Q: What are the target and the starting design, and how do they sit together?

A: The target is an excinuclease ATPase subunit from Acinetobacter, possibly just one domain of it.

Target: MSIKQLFLATVLTAGFAASVQAADTVHNLDFKAAVDRAVADGTLDGTVKFYLKGTKSGGKVLEQDIVTNQKTNGFGKSAEKSCDWVLRSALIQLDKAAKARGANAVTNIVSYFKKNESQNSTTYQCYKGMAVASVALKGDIVKF

Starting nanobody: EVQLVESGGGLVQAGGSLRLSCVASGITLGDGNQAWYRQPPGNERDWVATIIAVLTDYADSVKGRFTVSRDNAKNTLYLQMNSLEPEDTATYYCWDQNSDIWGQGTLVTVSS

Folding the sequences together gives this model.
């Protein structure tokens, strides 16, 4: 039995460890509905408007490509619940950034997980694992 | 300098209560995303509670016994712990998600 056969067994074990990270699922969830819920329950005061890329043009761009990366506990929760919570955290940060600059909108919003843009005009991406739910957004701070 | 400083830990008998405080300096907690974690002796750090704006959430093991709150005038996060059990024995840490800063921890020991 050669040392090369032992090396092949080790490679299979390493491949098994990589599959744990691939256990996360991608969820494409309604963005407008989530923003509306956050305003309705008082998480957001509604003075900053949020627009996915391709749904709002114009305004004075005060800062481009603001990124927020948020996470929350996902253990024992549905993707819908945990993703809704982590999106609220991301929206709070964009709201704060817009207000700090005297702006009233965040436009050109894309999902930005691991620096990869994912554009959709109705949904955002949430990655849900057993322990963590996460959302990454990128957008522009705009005043209309 | 940005710091989170926990206090209020100590030795308490089962069934007792403690209130932990986490005072922030160099950052404003505001309506942000903060959490409490705990690390039992010889174990991994476990999530306890989260506060985001007005919303709160808890680990199943502490629901109904623990309450997270925030006083923005004092820039302080709180964890009220009631009906303490020996399995609540841990070092408790506060965490601010946006700065990714942890406190140094405060030890809670619950004796039977």
């Amino acid at each position: 039995m050669s040392i090369k056969q032992l090396f092949l067994a080790t490679v299979l074990t390493a491949g098994f460890a990589a599959s744990v990270q691939a256990a996360d699922t991608v969820h494409n969830l309604d963005f407008k509905a989530a923003v509306d819920r956050a305003v309705a329950d008082g998480t957001l005061d509604g003075t900053v408007k949020f627009y996915l890329k391709g749904t709002k043009s114009g305004g004075k761009v005060l800062e481009q490509d603001i990124v927020t990366n948020q996470k929350t506990n996902g253990f024992g929760k549905s993707a819908e619940k945990s993703c809704d919570w982590v999106l609220r955290s991301a929206l709070i940060q964009l709201d704060k950034a817009a207000k700090a600059r005297g702006a009233n909108a965040v436009t050109n919003i894309v999902s930005y997980f691991k620096k990869n843009e994912s554009q959709n005009s109705t949904t955002y991406q949430c990655y849900k694992g057993m322990a963590v739910a996460s959302v990454a957004l990128k957008g522009d701070i705009v005043k209309f | 300098e940005v710091q989170l400083v926990e206090s209020g830990g100590g030795l308490v008998q089962a069934g007792g209560s403690l209130r932990l405080s986490c005072v922030a300096s160099g950052i404003t907690l505001g309506d942000g995303n903060q959490a409490w974690y705990r690390q039992p002796p010889g174990n991994e750090r476990d999530w306890v509670a989260t506060i985001i704006a007005v919303l709160t959430d808890y680990a199943d093991s502490v629901k109904g016994r623990f309450t997270v709150s925030r006083d923005n005038a004092k820039n302080t996060l709180y964890l009220q712990m009631n009906s303490l059990e020996p399995e609540d024995t841990a070092t408790y840490y506060c965490w601010d998600q946006n700065s990714d800063i942890w406190g140094q921890g405060t030890l809670v020991t619950v004796s039977s």

The design has no reliably predicted placement on the target. All structures and outcomes here come from a prediction model, and real binding may differ. Numbering runs sequentially along each chain, without an antibody scheme. Every change is in the binder, and each mutant is compared with the template, the best design so far.

Q: What does I52L do in CDR2?

A: With the pose uncertain, Ile52 has no contacts to assign. The mutant scores above the starting design and becomes the template. Leu52 nestles against Trp85, Arg88, Ser89 and Ile92 on a target helix. Leucine branches farther from the backbone than isoleucine, which probably suits this patch.

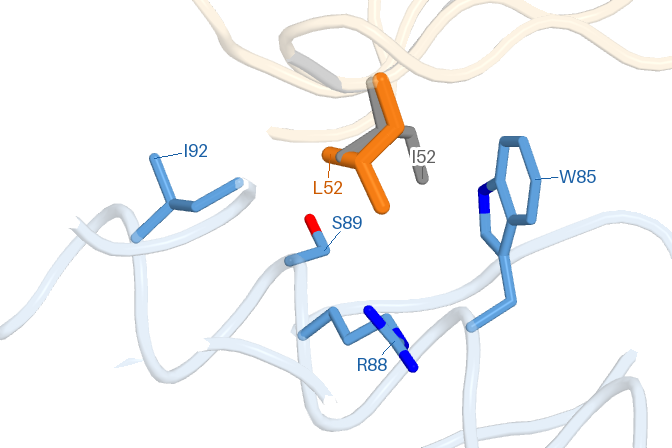
I52L beside target Trp85, Arg88, Ser89 and Ile92, with the old side chain gray, the new one orange and target residues blue. The close-ups each come from a single predicted structure, whose polar contacts are dashed; a bond that most other predictions lack is treated as absent in the text.

Q: What about Q97M in CDR3?

A: Gln97 rests on target Lys71 and hydrogen-bonds to its backbone. Predicted affinity rises, and the change is kept. Met97 lies against target Thr72 instead, suggesting that a flexible nonpolar contact on this strand outweighs the lost bond.

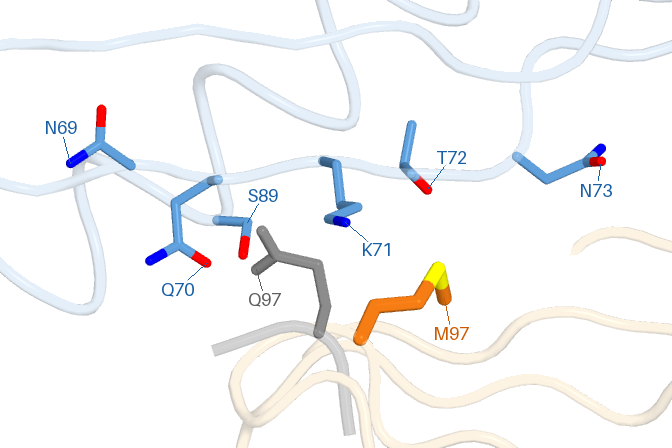
Q97M near target Gln70, Lys71, Thr72 and Asn73.

Q: How does D57S fare?

A: Asp57, in CDR2, forms salt bridges with target Lys77 and Lys81 and touches Trp85. The mutant scores far below the template and has no dependable placement. Serine lacks the negative charge that likely anchors the loop to those lysines.

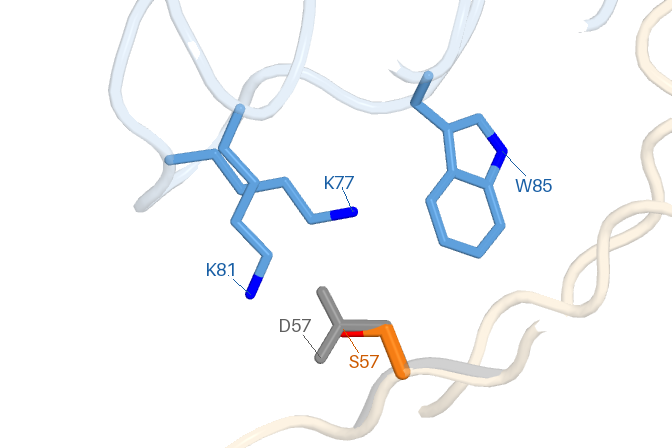
D57S laid onto the earlier pose, with target Lys77, Lys81 and Trp85.

Q: And T56I, next door?

A: Thr56 only grazes target Trp85. The change is predicted to be neutral and is not kept. Ile56 makes equally little contact, so its extra hydrophobic surface probably goes unused.

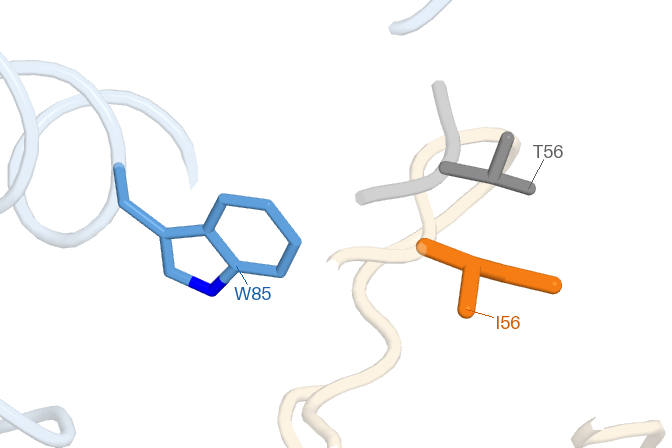
T56I near target Trp85.

Q: What happens with L55G?

A: Leu55, also in CDR2, leans on target Trp85 and Arg88. Predicted affinity falls sharply, and the pose becomes uncertain. Glycine leaves nothing to cover the tryptophan ring or the arginine's nonpolar stem, and it may loosen the loop.

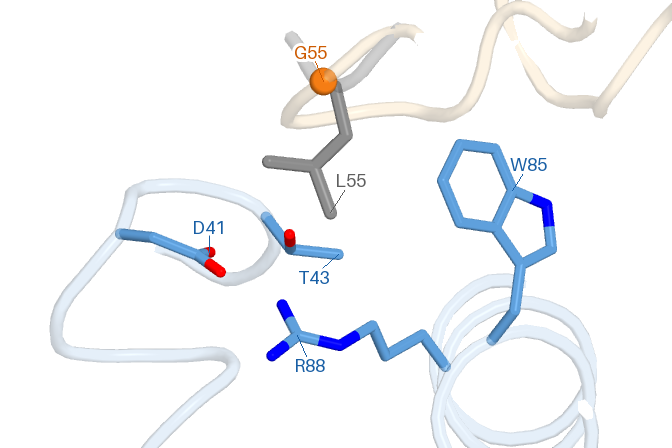
L55G laid onto the earlier pose, with target Asp41, Thr43, Trp85 and Arg88.

Q: What does N98P do in CDR3?

A: Asn98 hydrogen-bonds to target Gln70. The change is predicted to boost binding and joins the template. Pro98 sits against target Gln93, while binder Asn33 gains contact with target Ser89. Proline restricts the backbone, so it may hold CDR3 in a shape that fits the helix.

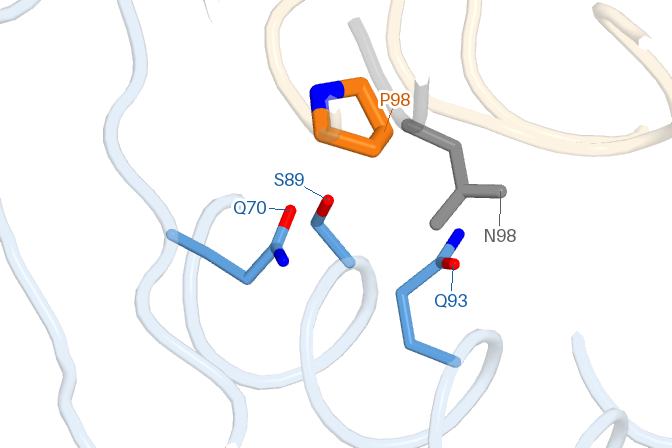
N98P with target Gln70, Ser89 and Gln93.

Q: How about proline in CDR2, with T50P?

A: Thr50 presses against target Trp85. This is predicted to be strongly deleterious, and the model no longer settles on a placement. Proline removes threonine's hydroxyl and backbone NH, and may distort the strand leading into the loop.

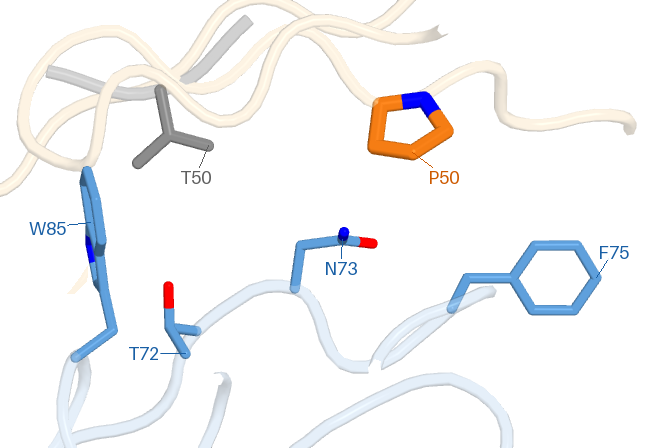
T50P laid onto the earlier pose, with target Thr72, Asn73, Phe75 and Trp85.

Q: What comes of D31N in CDR1?

A: Asp31 just brushes target Ile92. Predicted affinity increases, so the change carries forward. Asn31 makes the same faint contact, and the hydrogen bond from binder Tyr37 to target Asn73 disappears. The contacts don't explain the gain, though a neutral amide may be easier to accommodate near a nonpolar residue.

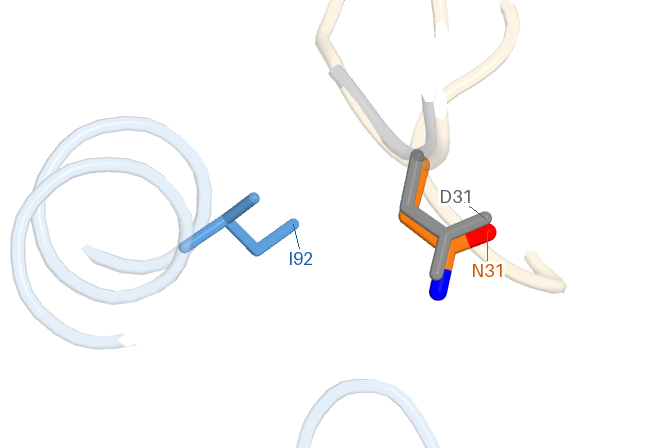
D31N near target Ile92.

Q: And Q34L, also in CDR1?

A: Gln34 has no consistent contact with the target. The mutant scores above the template and replaces it. Leu34 has none either, so any benefit is presumably indirect, perhaps through better packing within the nanobody.

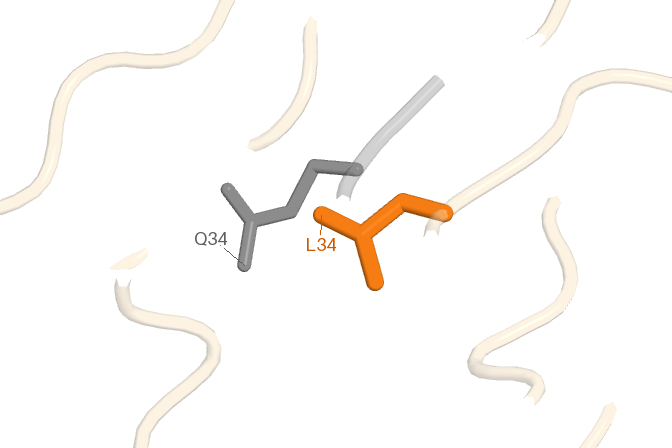
Q34L, with no target residue close enough to draw.

Q: What if P98N restores the original asparagine?

A: Pro98 rests against target Gln93. Predicted affinity drops steeply, so proline stays. Asn98 regains the hydrogen bond to target Gln70 and still touches Gln93. Since contacts are not lacking, the likelier loss is proline's hold on the loop.

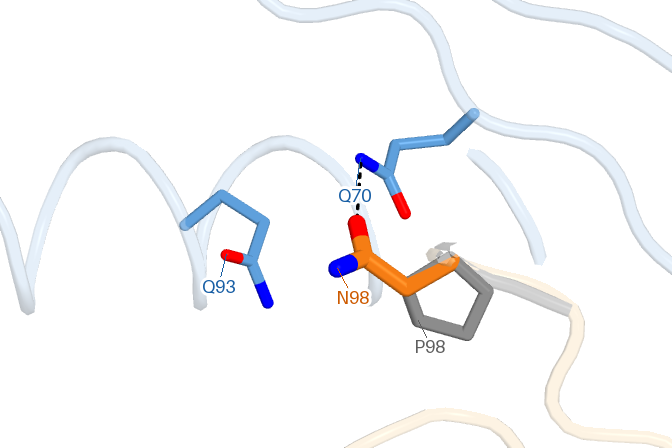
P98N with target Gln70 and Gln93, the old binder laid onto the new pose.

Q: What about P98R?

A: Again the change replaces the proline touching target Gln93. It is predicted to diminish binding greatly, and no reliable pose emerges. Arginine frees the backbone and brings positive charge near target Lys96, either of which could hurt.

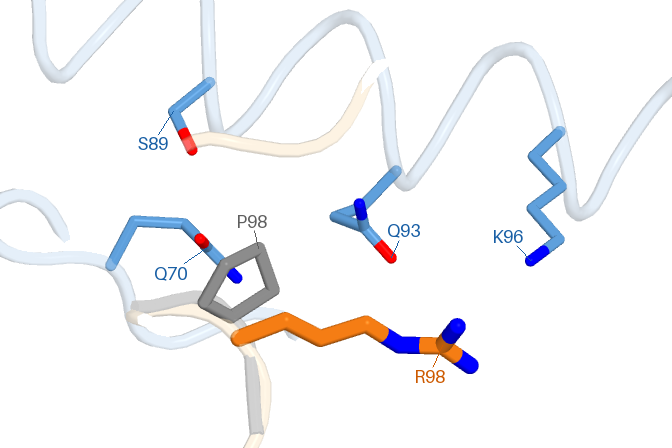
P98R with target Gln70, Ser89, Gln93 and Lys96.

Q: How does D57V turn out?

A: Asp57 still pairs with target Lys77 and Lys81 beside Trp85. The mutant scores far below the template, with its placement unresolved. Valine could offer the tryptophan a nonpolar surface, but that apparently cannot replace the salt bridges.

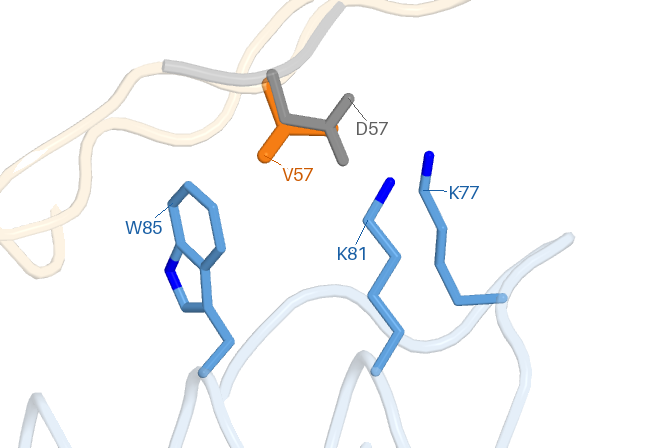
D57V laid onto the earlier pose, with target Lys77, Lys81 and Trp85.

Q: And T50V?

A: Thr50 lies against target Trp85, and valine has nearly the same shape. Predicted affinity decreases markedly, and the pose is again uncertain. Both valine and proline lack the hydroxyl, which suggests that it matters, although no hydrogen bond from it to the target is evident.

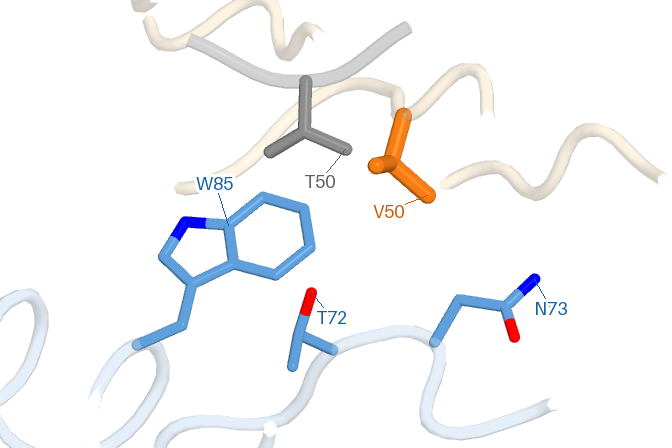
T50V with target Thr72, Asn73 and Trp85.

Q: What does N33L do in CDR1?

A: Asn33 hydrogen-bonds to target Thr72 and Trp85 and touches Ser89, linking strand and helix. The change is predicted to be highly deleterious. Leu33 contacts the same residues but forms neither bond, probably leaving their polar groups covered and unpartnered.

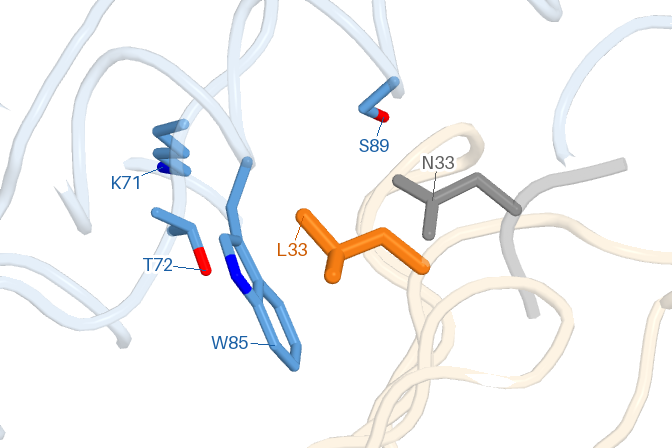
N33L with target Lys71, Thr72, Trp85 and Ser89.

Q: What about N33Q, which keeps the amide?

A: It lengthens the side chain that bonds to target Thr72 and Trp85. This mutant scores far below the template. Gln33 keeps both bonds and adds one to the target's Lys71 backbone, but no longer rests on Ser89. Binder Trp47 loses target Lys77, binder Met97 loses target Thr72, and binder Asp100 loses its salt bridge to target Lys71. The extra length seems to disturb the surrounding fit.

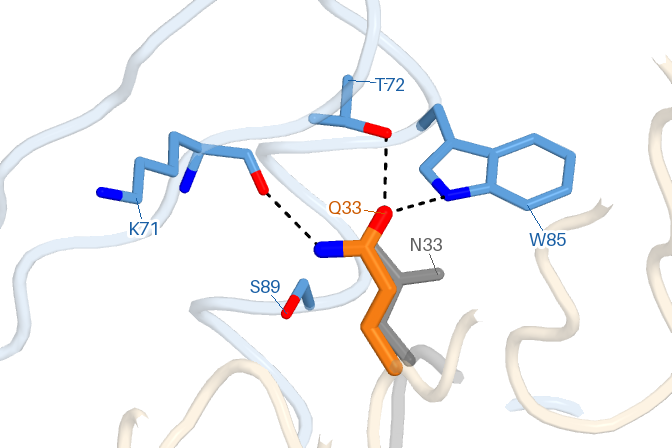
N33Q with target Lys71, Thr72, Trp85 and Ser89.

Q: How does D57S fare on the current template?

A: It again removes the charge facing target Lys77 and Lys81. Predicted affinity falls a long way. This time there is a pose, though a shifted one, with Ser57 hydrogen-bonding to target Lys77 and touching Trp85. A neutral hydrogen bond appears to be a poor substitute for the charge pairing.

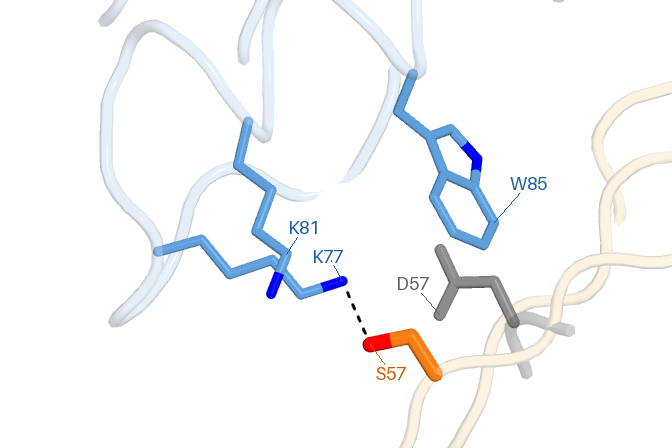
D57S with target Lys77, Lys81 and Trp85.

Q: What happens with G32A in CDR1?

A: Gly32 makes only glancing contact with target Gln93. The change is predicted to diminish binding and is dropped. Ala32 touches Gln93 just as lightly, so contacts offer no explanation. The loop may need a backbone conformation that favors glycine.

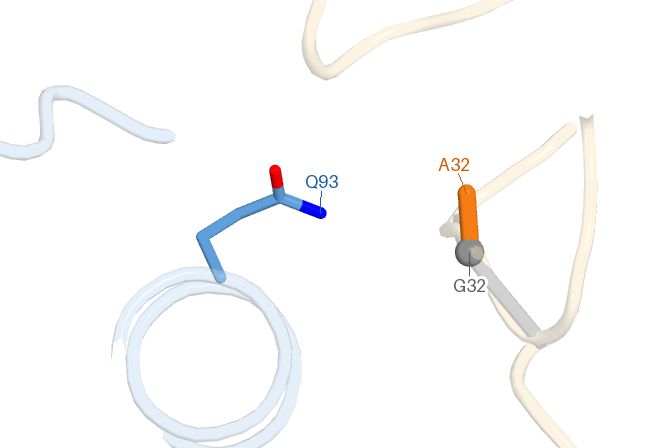
G32A near target Gln93, the old binder laid onto the new pose.

Q: And P98F?

A: It puts an aromatic ring where proline meets target Gln93. The mutant scores far below the template. Phe98 keeps that contact, and binder Tyr37 regains its hydrogen bond to target Asn73. As with asparagine and arginine, the missing backbone constraint is the likely cost.

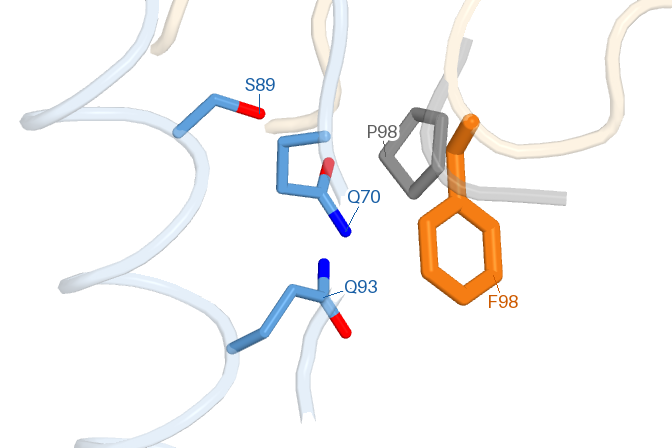
P98F with target Gln70, Ser89 and Gln93.

Q: Which design is best overall?

A: The template carrying D31N+Q34L+I52L+Q97M+N98P scores far above the starting design and has a confidently predicted interface.

Final nanobody: EVQLVESGGGLVQAGGSLRLSCVASGITLGNGNLAWYRQPPGNERDWVATILAVLTDYADSVKGRFTVSRDNAKNTLYLQMNSLEPEDTATYYCWDMPSDIWGQGTLVTVSS

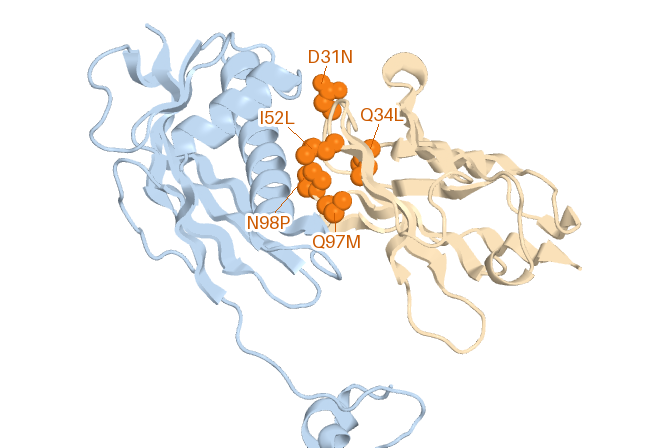
The final complex, with the target pale blue, the binder pale orange and side chains that differ from the start as orange spheres.

Q: So what does this target want from a binder?

A: The predictions favor close coverage of the target helix around Trp85, using leucines at binder positions 52 and 55 and threonine at 50. They favor a negative charge at 57 for target Lys77 and Lys81, and a short amide at 33 to bond with target Thr72 and Trp85. In CDR3, they prefer methionine at 97 against target Thr72 and proline at 98 against target Gln93.

Binder Asn31, Gly32 and Leu34 are also preferred despite little or no contact, while 56 accepts threonine or isoleucine. Other contacts are untested: binder Trp47 meets target Asn73 and Lys77, binder Ala53 meets target Thr43, and binder Trp95 and Asp100 engage target Lys71.

The predictions argue against neutralizing Asp57, stripping the side chain from Leu55, removing the hydroxyl of Thr50, making Asn33 longer or nonpolar, or replacing Pro98. An added hydrogen bond is not enough when it costs the surrounding fit.